Student: The target is HypA from Symbiobacterium, a nickel metallochaperone involved in hydrogenase maturation. Its site combines an exposed strand edge with a neighboring helix, and the binder is a 63-residue miniprotein.

Target sequence: MHELGLAENVIAAVGSDARRRGFTRVSRVTLRVGEWSAVLPDSLEAGFHLLASLEGDLFAGTELRIEREPARGICTACGSTFPAGRTGLVCPACGGPGRLESGVELEIASYEGE

Starting binder: RRRRVPLRIRMVAQPPAEAARFQRVRAADLGPLVEEIQRRGGRVYVVRYDPRTDTWEVYIEAQ

Folding the sequences together gives this model.
């Protein structure tokens, strides 16, 4: 299942960074999934909780927050990324032309822990 | 004390074609790499984790 592999990658990336920073527990992980992504949020959440239950103390009881977002554009002039749905492909930072960011499955926005 | 850490790591199905450089990065180095590249205005795209080598395949797009 594609979502299980993504969940594995999320846990690996967050876990590595959290351990590097000395965290003993991750309480929340926030993901962004674009409206054009083929990722199914319910499947991703199920895969995450399954794999988190196998990770011992670091991910014990971790909340997964999934935010849906408009498609993302990349400005060809300044390189900023932006949500493409509300402003079309006009860069809100500089007014330049944008293109759709392709191939993005999901973004790990942040995590919380201690 | 609870802390929030912004990561902003993008996972992609296929590497961006034109401006990005491939790099294999040890898992422990991924966070620092992302922070440094983003500080310079660039972007890091993560493709896959290889558990046998404990490394990530990434693409870096400079500003």

Tutor: All structures and outcomes here are computed, with binding judged by how a prediction model scores the interface rather than by experiment. Each candidate is built on the best design so far, the reference, and compared with it.

Student: The first candidate carries Ala13Asp, Gln14Lys, Gln38Asn and Glu57Asp. Ala13 makes a backbone hydrogen bond to target Gly103 and rests against Glu105, Gln14 grazes Gly103, and the others have no lasting contact. What happens?

Tutor: It ranks far higher and becomes the reference. Asp13 stays against target Glu105 despite their like charges, while the other new residues make no steady contact. Elsewhere, binder Arg2 gains a hydrogen bond to target Ser27, and binder Tyr45 meets target Glu101. These may help, but no single change can be credited.

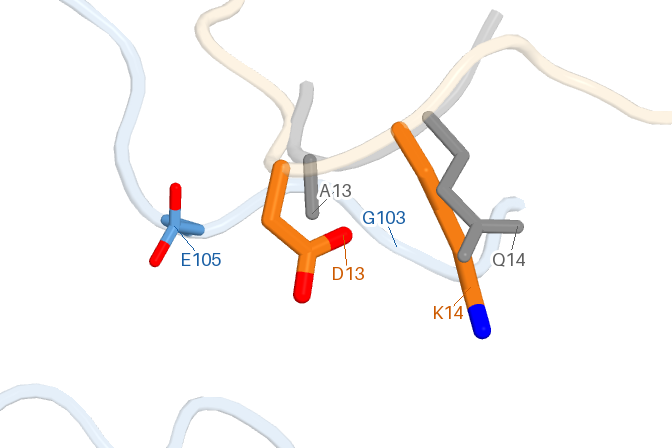
Ala13Asp and Gln14Lys near target Gly103 and Glu105, with old side chains gray, new ones orange and target residues blue. These views use one predicted model apiece and draw its polar contacts as dashes; a bond that most other predictions lack is treated as absent in the text.

Student: What about Val5Leu? This first-strand valine nestles against target Arg21, Phe23 and Tyr111.

Tutor: It is predicted to destabilize the complex greatly. Leucine keeps those neighbors, but contacts are lost along the binder's second strand. Perhaps the longer side chain shifts the strand pairing.

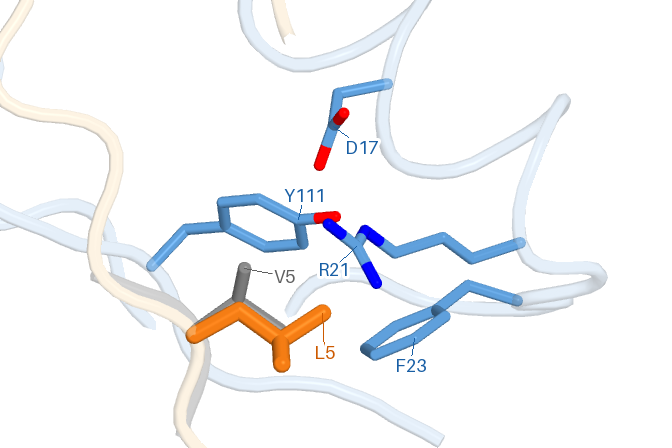
Val5Leu among target Asp17, Arg21, Phe23 and Tyr111.

Student: And Arg8Met, Met11Tyr, Val12Asn and Ala27Ile? Arg8 pairs with the backbone of target Ile108 and Ala109. Met11 touches target Asn9, Leu106 and Ile108, Val12 covers target Gly103 and Val104, and Ala27's backbone bonds to target Ser16.

Tutor: The calculation strongly disfavors them. The binder cannot be placed reliably, so there are no new contacts to interpret. Crowding by tyrosine or isoleucine is only a guess.

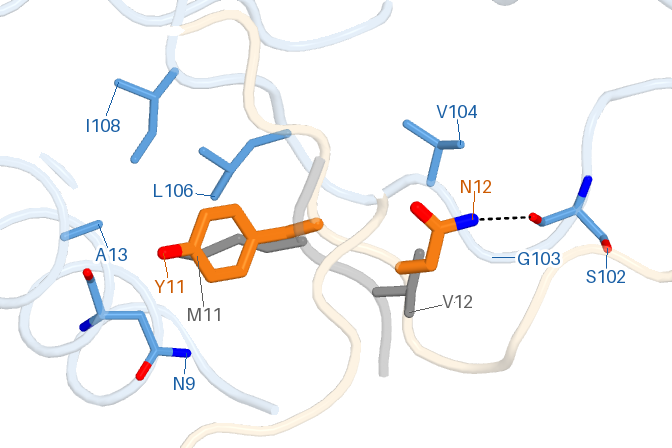
Met11Tyr and Val12Asn with target Asn9, Val104, Leu106 and Ile108.

Student: How do Arg1Leu, Ala28Glu, Pro32Ala and Glu61Asp fare? Arg1 and Ala28 only brush the target, helical Pro32 leans on target Arg20, and Glu61 forms a salt bridge with target Arg99.

Tutor: The candidate is far inferior by the score. Leu1 and Glu28 remain peripheral, Ala32 hardly reaches target Arg20, and the shorter Asp61 loses the bridge. Either loss could contribute.

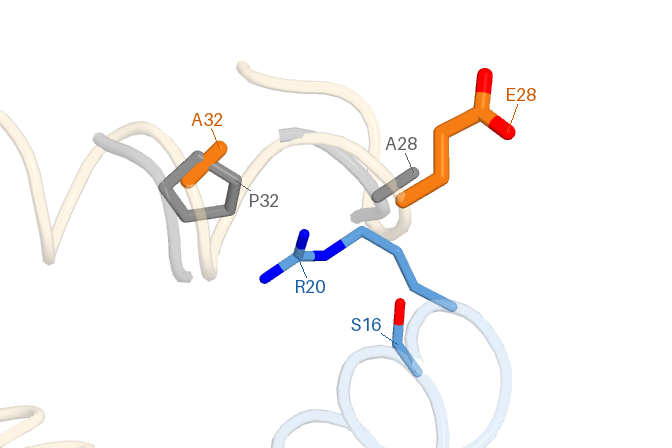
Ala28Glu and Pro32Ala beside target Ser16 and Arg20.

Student: Take Arg3Trp, Leu7Ala, Ile9Tyr and Asp13Ser. Leu7 lies among target Val14, Asp17, Ile108 and Tyr111, while Arg3, Ile9 and Asp13 touch target Phe23, Ile108 and Glu105, respectively.

Tutor: Together they are predicted to diminish binding. Trp3 still meets target Phe23, Tyr9 adds target Ala13, and Ser13 makes only glancing contact. Ala7 keeps its backbone bond but loses all its packing, so an emptied hydrophobic patch is a plausible cause.

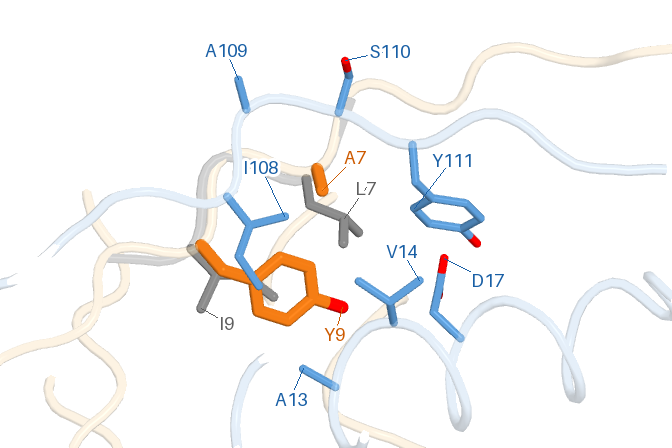
Leu7Ala and Ile9Tyr with target Ala13, Val14, Ile108 and Tyr111.

Student: What does Ala27Gln do alone, where the binder's helix makes that backbone bond to target Ser16?

Tutor: It ranks much lower. Glutamine keeps the bond, presses against Ser16 and hydrogen-bonds to the backbone of target Ala12, yet binder Arg10 loses target Glu101 and Val104. Extra bulk here may tilt the binder, buying local contacts at the cost of distant ones.

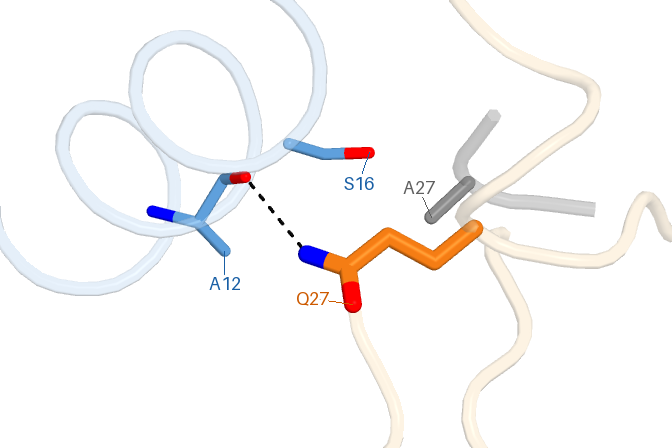
Ala27Gln next to target Ala12 and Ser16.

Student: And Ala28Glu, Val34Ala and Val47Ser? Ala28 skims target Ser16 and Arg20, and neither valine has a steady partner on the target.

Tutor: This set is predicted to stabilize the complex and is carried forward. Glu28 makes a backbone hydrogen bond with target Ser16, binder Met11 reaches target Val10, and binder Arg10 switches its salt bridge from target Glu101 to Glu107. A small repositioning may be responsible. Ala28Glu also appears in a disfavored candidate, so its own effect is unclear.

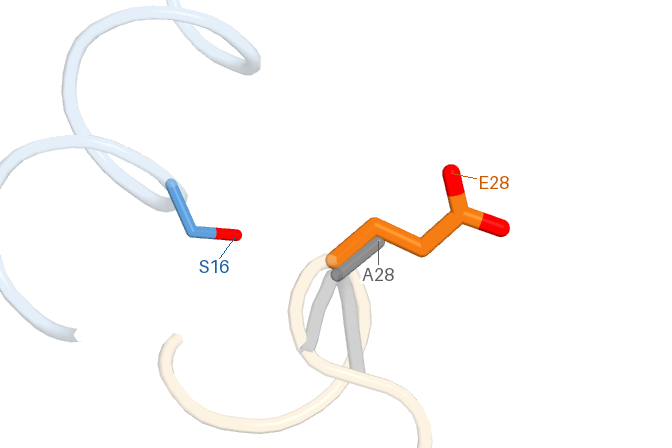
Ala28Glu beside target Ser16.

Student: What about Arg10Pro? That second-strand arginine lies along target Glu107 and pairs with its charge.

Tutor: It is inferior by the score. Proline scarcely reaches target Leu106 and Glu107, and binder Leu7 slips off target Ile108. Besides removing the bridge, proline probably distorts the strand, since its ring constrains the backbone and leaves no amide hydrogen.

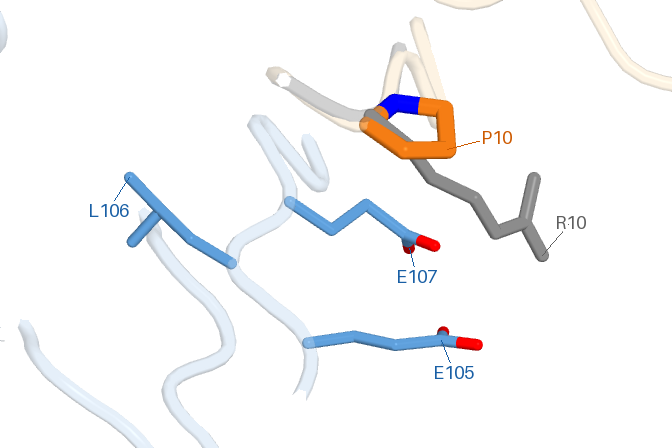
Arg10Pro opposite target Glu105, Leu106 and Glu107.

Student: Consider Met11Ile, Asp13Pro, Glu28Arg and Val46Ile. Met11 touches target Asn9, Val10, Leu106 and Ile108. Asp13 now grazes target His2, Glu28 has its backbone bond, and Val46 has no stable contact.

Tutor: The candidate ranks about level, and the reference stays. Ile11 trades target Asn9 and Val10 for Leu6 while keeping Leu106 and Ile108. Arg28 retains the backbone bond, which may explain why reversing the charge is tolerated. Pro13 and Ile46 do not engage the target.

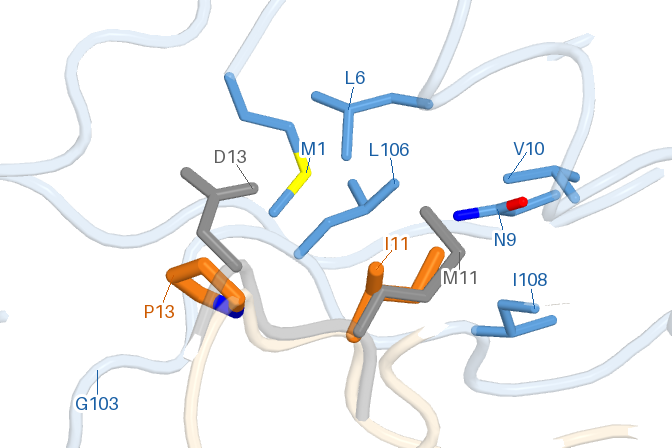
Met11Ile and Asp13Pro with target Leu6, Asn9, Val10, Leu106 and Ile108.

Student: And Ala20Thr, in the third strand, where alanine has no lasting contact with the target?

Tutor: The calculation favors it, making it the new reference. Threonine makes no steady contact either, but nearby binder Glu18 now rests on target Ile74 and forms a salt bridge with Arg99, despite approaching Glu101. Threonine suits strands and may help position the adjoining loop.

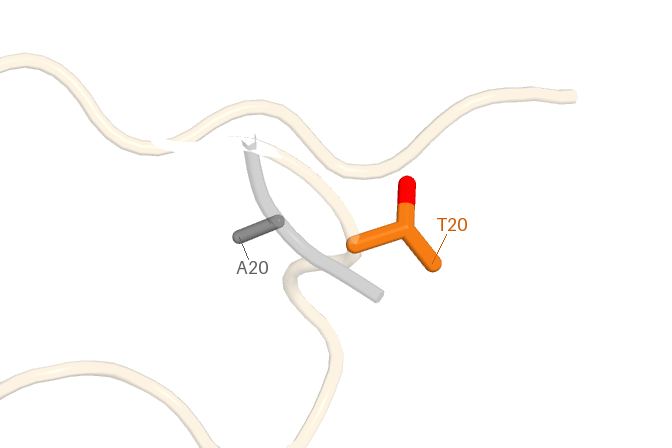
Ala20Thr, with no target residue close enough to draw.

Student: How about Val12Ile, Glu18Asp and Leu30Gly? Val12 covers target Gly103 and Val104, Glu18 has those new contacts, and Leu30 just brushes target Ala13.

Tutor: They are predicted to diminish binding sharply. None of the new residues holds on to the target, and binder Asp13 loses a backbone bond to target Gly103. Isoleucine may fit poorly, aspartate may be too short, or glycine may loosen the helix.

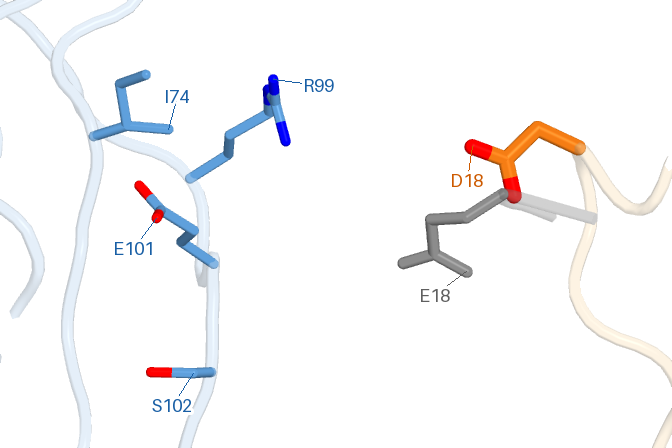
Glu18Asp near target Ile74, Arg99 and Glu101.

Student: What follows from Ile9Val, Arg10His and Tyr45Phe? Ile9 pairs with the backbone of target Ile108, Arg10 touches target Val104 and Glu107, and Tyr45 meets target Val104 and hydrogen-bonds to Glu101.

Tutor: The score is essentially unchanged, so they are not kept. Val9 preserves the pairing and His10 the packing. The Glu107 salt bridge and the tyrosine's hydrogen bond disappear, suggesting that they are dispensable or offset by a new bridge from binder Arg43 to target Glu101.

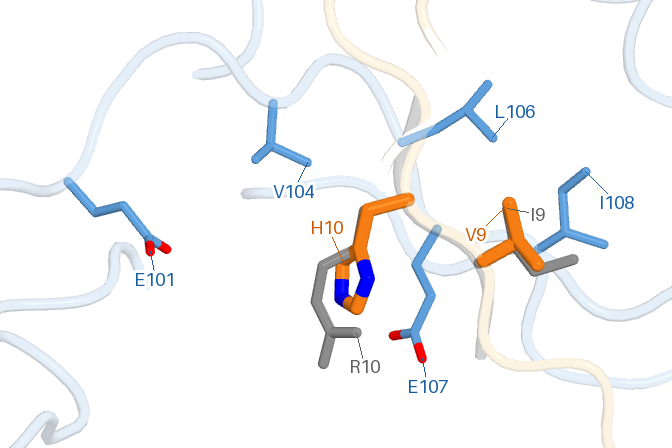
Arg10His and Ile9Val along target Val104, Glu107 and Ile108.

Student: And Ile9Met, Glu18Met, Leu30Arg and Arg43Glu? The first three start with the contacts just described, and Arg43 sits near the like-charged target Arg72.

Tutor: This candidate ranks far lower. Met9 adds packing against target Ala13 and Ile108, but Met18 loses target Ile74 and the Arg99 bridge, and neither Arg30 nor Glu43 finds a partner. Releasing the loop could be part of the cost.

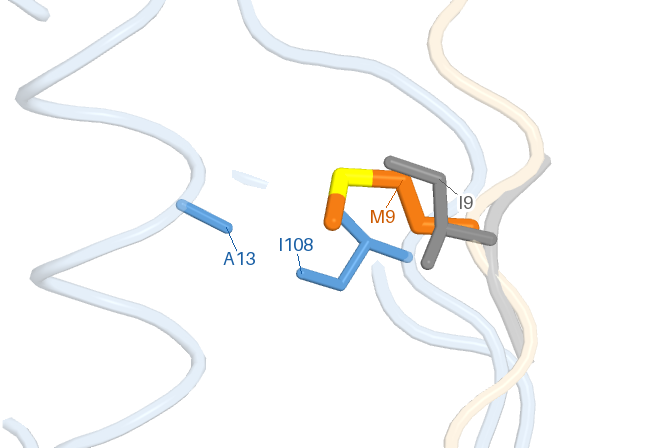
Ile9Met beside target Ala13 and Ile108.

Student: What about Trp56Val? This fifth-strand tryptophan lies over Asn9, Ala12 and Ala13 of the target's helix.

Tutor: It is predicted to destabilize the complex. Valine loses all those contacts, although binder Leu30 and Tyr49 pick up others on that helix. The small target alanines probably leave a flat surface that a broad ring covers well.

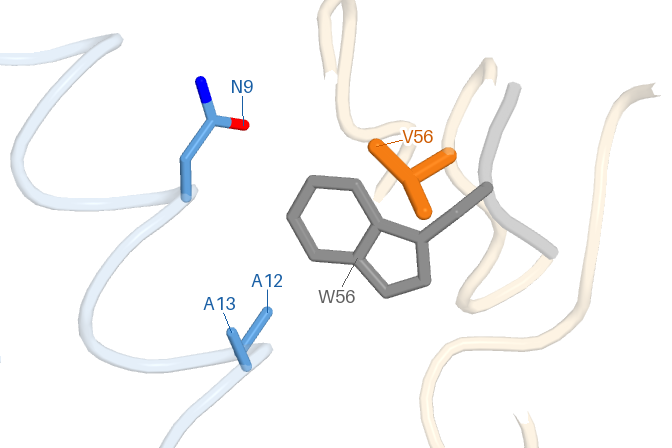
Trp56Val facing target Asn9, Ala12 and Ala13.

Student: Take Met11Ile, Glu18Ser, Arg24Pro and Gly31Asp. Met11 spans the target's helix and strand, Glu18 holds target Ile74 and Arg99, Arg24 has no steady contact, and Gly31 skims target Asp17.

Tutor: The set is heavily disfavored by the calculation. Ile11 keeps only the strand contacts, and Ser18 loses the bridge. Asp31 pairs with target Arg20 but presses against the negative Asp17. That repulsion, the released loop or a proline in the third strand could each do harm.

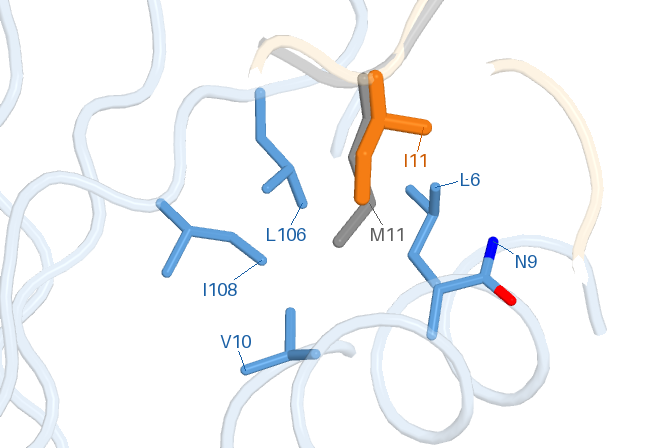
Met11Ile among target Leu6, Asn9, Val10, Leu106 and Ile108.

Student: And Ala27Val, at the backbone bond to target Ser16?

Tutor: By the score it is far inferior. Valine keeps the bond and touches target Ala12 and Ser16, while binder Arg10 and Glu18 lose packing. As with glutamine, the likely trouble is size, since both polar and nonpolar replacements fare badly.

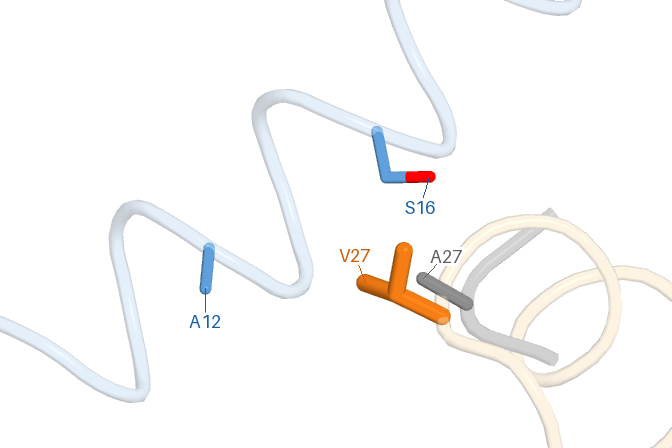
Ala27Val against target Ala12 and Ser16.

Student: How do Arg8Glu, Pro32Ser and Arg43Ile compare? Arg8 pairs with the target's backbone, Pro32 leans on target Arg20, and Arg43 neighbors target Arg72.

Tutor: They rank much lower. Glu8 keeps the pairing, Ser32 only grazes target Arg20, and Ile43 takes up target Ile74 as binder Glu18 leaves it. Both candidates that replace Pro32 lose ground, which hints at a role for its ring, though neither isolates it.

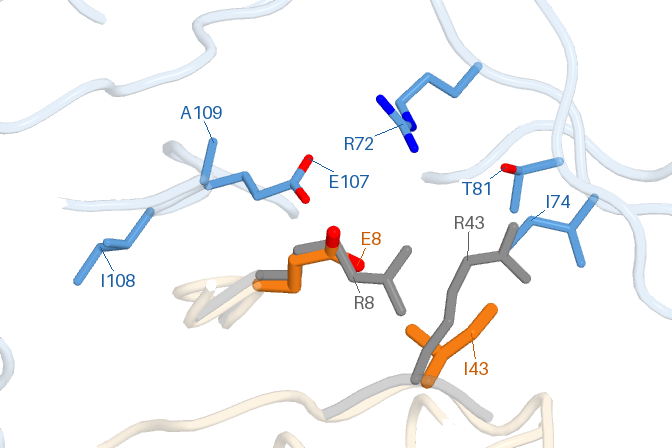
Arg8Glu and Arg43Ile with target Arg72, Ile74, Ile108 and Ala109.

Student: What does Met11Ile do by itself, given methionine's contacts with target Asn9, Val10, Leu106 and Ile108?

Tutor: Predicted binding is about the same, and methionine stays. Isoleucine gives up the helix contacts but keeps the backbone bonds and the packing on target Leu106 and Ile108, which seem sufficient. The large drop in the Gly31Asp candidate therefore probably arises from changes other than Met11Ile.

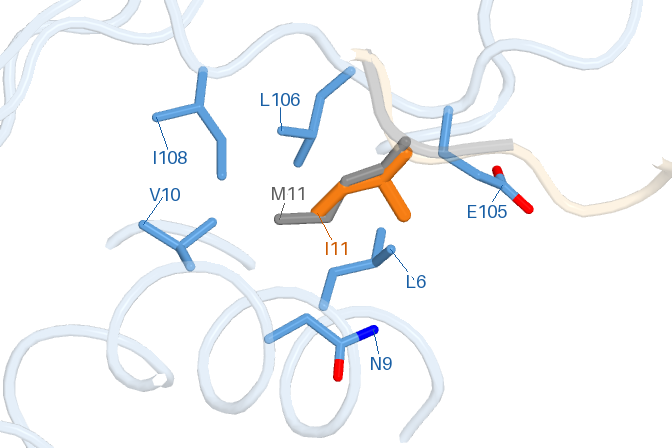
Met11Ile with target Asn9, Val10, Glu105, Leu106 and Ile108.

Student: Which design is best overall?

Tutor: The reference established by Ala20Thr, which also carries Ala13Asp, Gln14Lys, Ala28Glu, Val34Ala, Gln38Asn, Val47Ser and Glu57Asp. It is far superior to the start by the score, and its interface is confidently predicted.

Final binder: RRRRVPLRIRMVDKPPAEATRFQRVRAEDLGPLAEEINRRGGRVYVSRYDPRTDTWDVYIEAQ

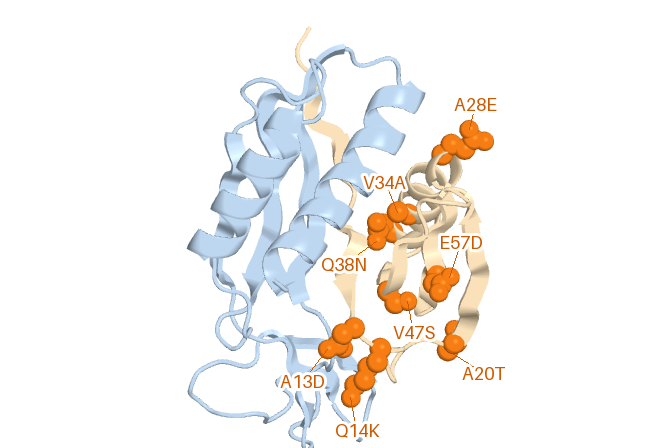
The whole final complex, with the target pale blue, the binder pale orange and side chains that differ from the start as orange spheres.

Student: So what does this target want from a binder?

Tutor: The predictions favor backbone pairing between binder residues 3 to 13 and the target's edge from Gly103 to Gly113, supported by well-fitted hydrophobic side chains. That means valine at binder position 5, methionine or isoleucine at 11, and probably leucine at 7 and valine at 12. Against the target's helix, they favor a small alanine at 27, a broad tryptophan at 56 and possibly proline at 32. Threonine at 20 is favored too, perhaps because it helps binder Glu18 reach target Arg99.

They disfavor extra bulk at binder positions 5 and 27, proline at 10 within the pairing strand, and shrinking Trp56. Every candidate that replaces Glu18 also ranks far lower, though always alongside other changes. A new local contact seems to count for little when the rest of the interface shifts to make room for it.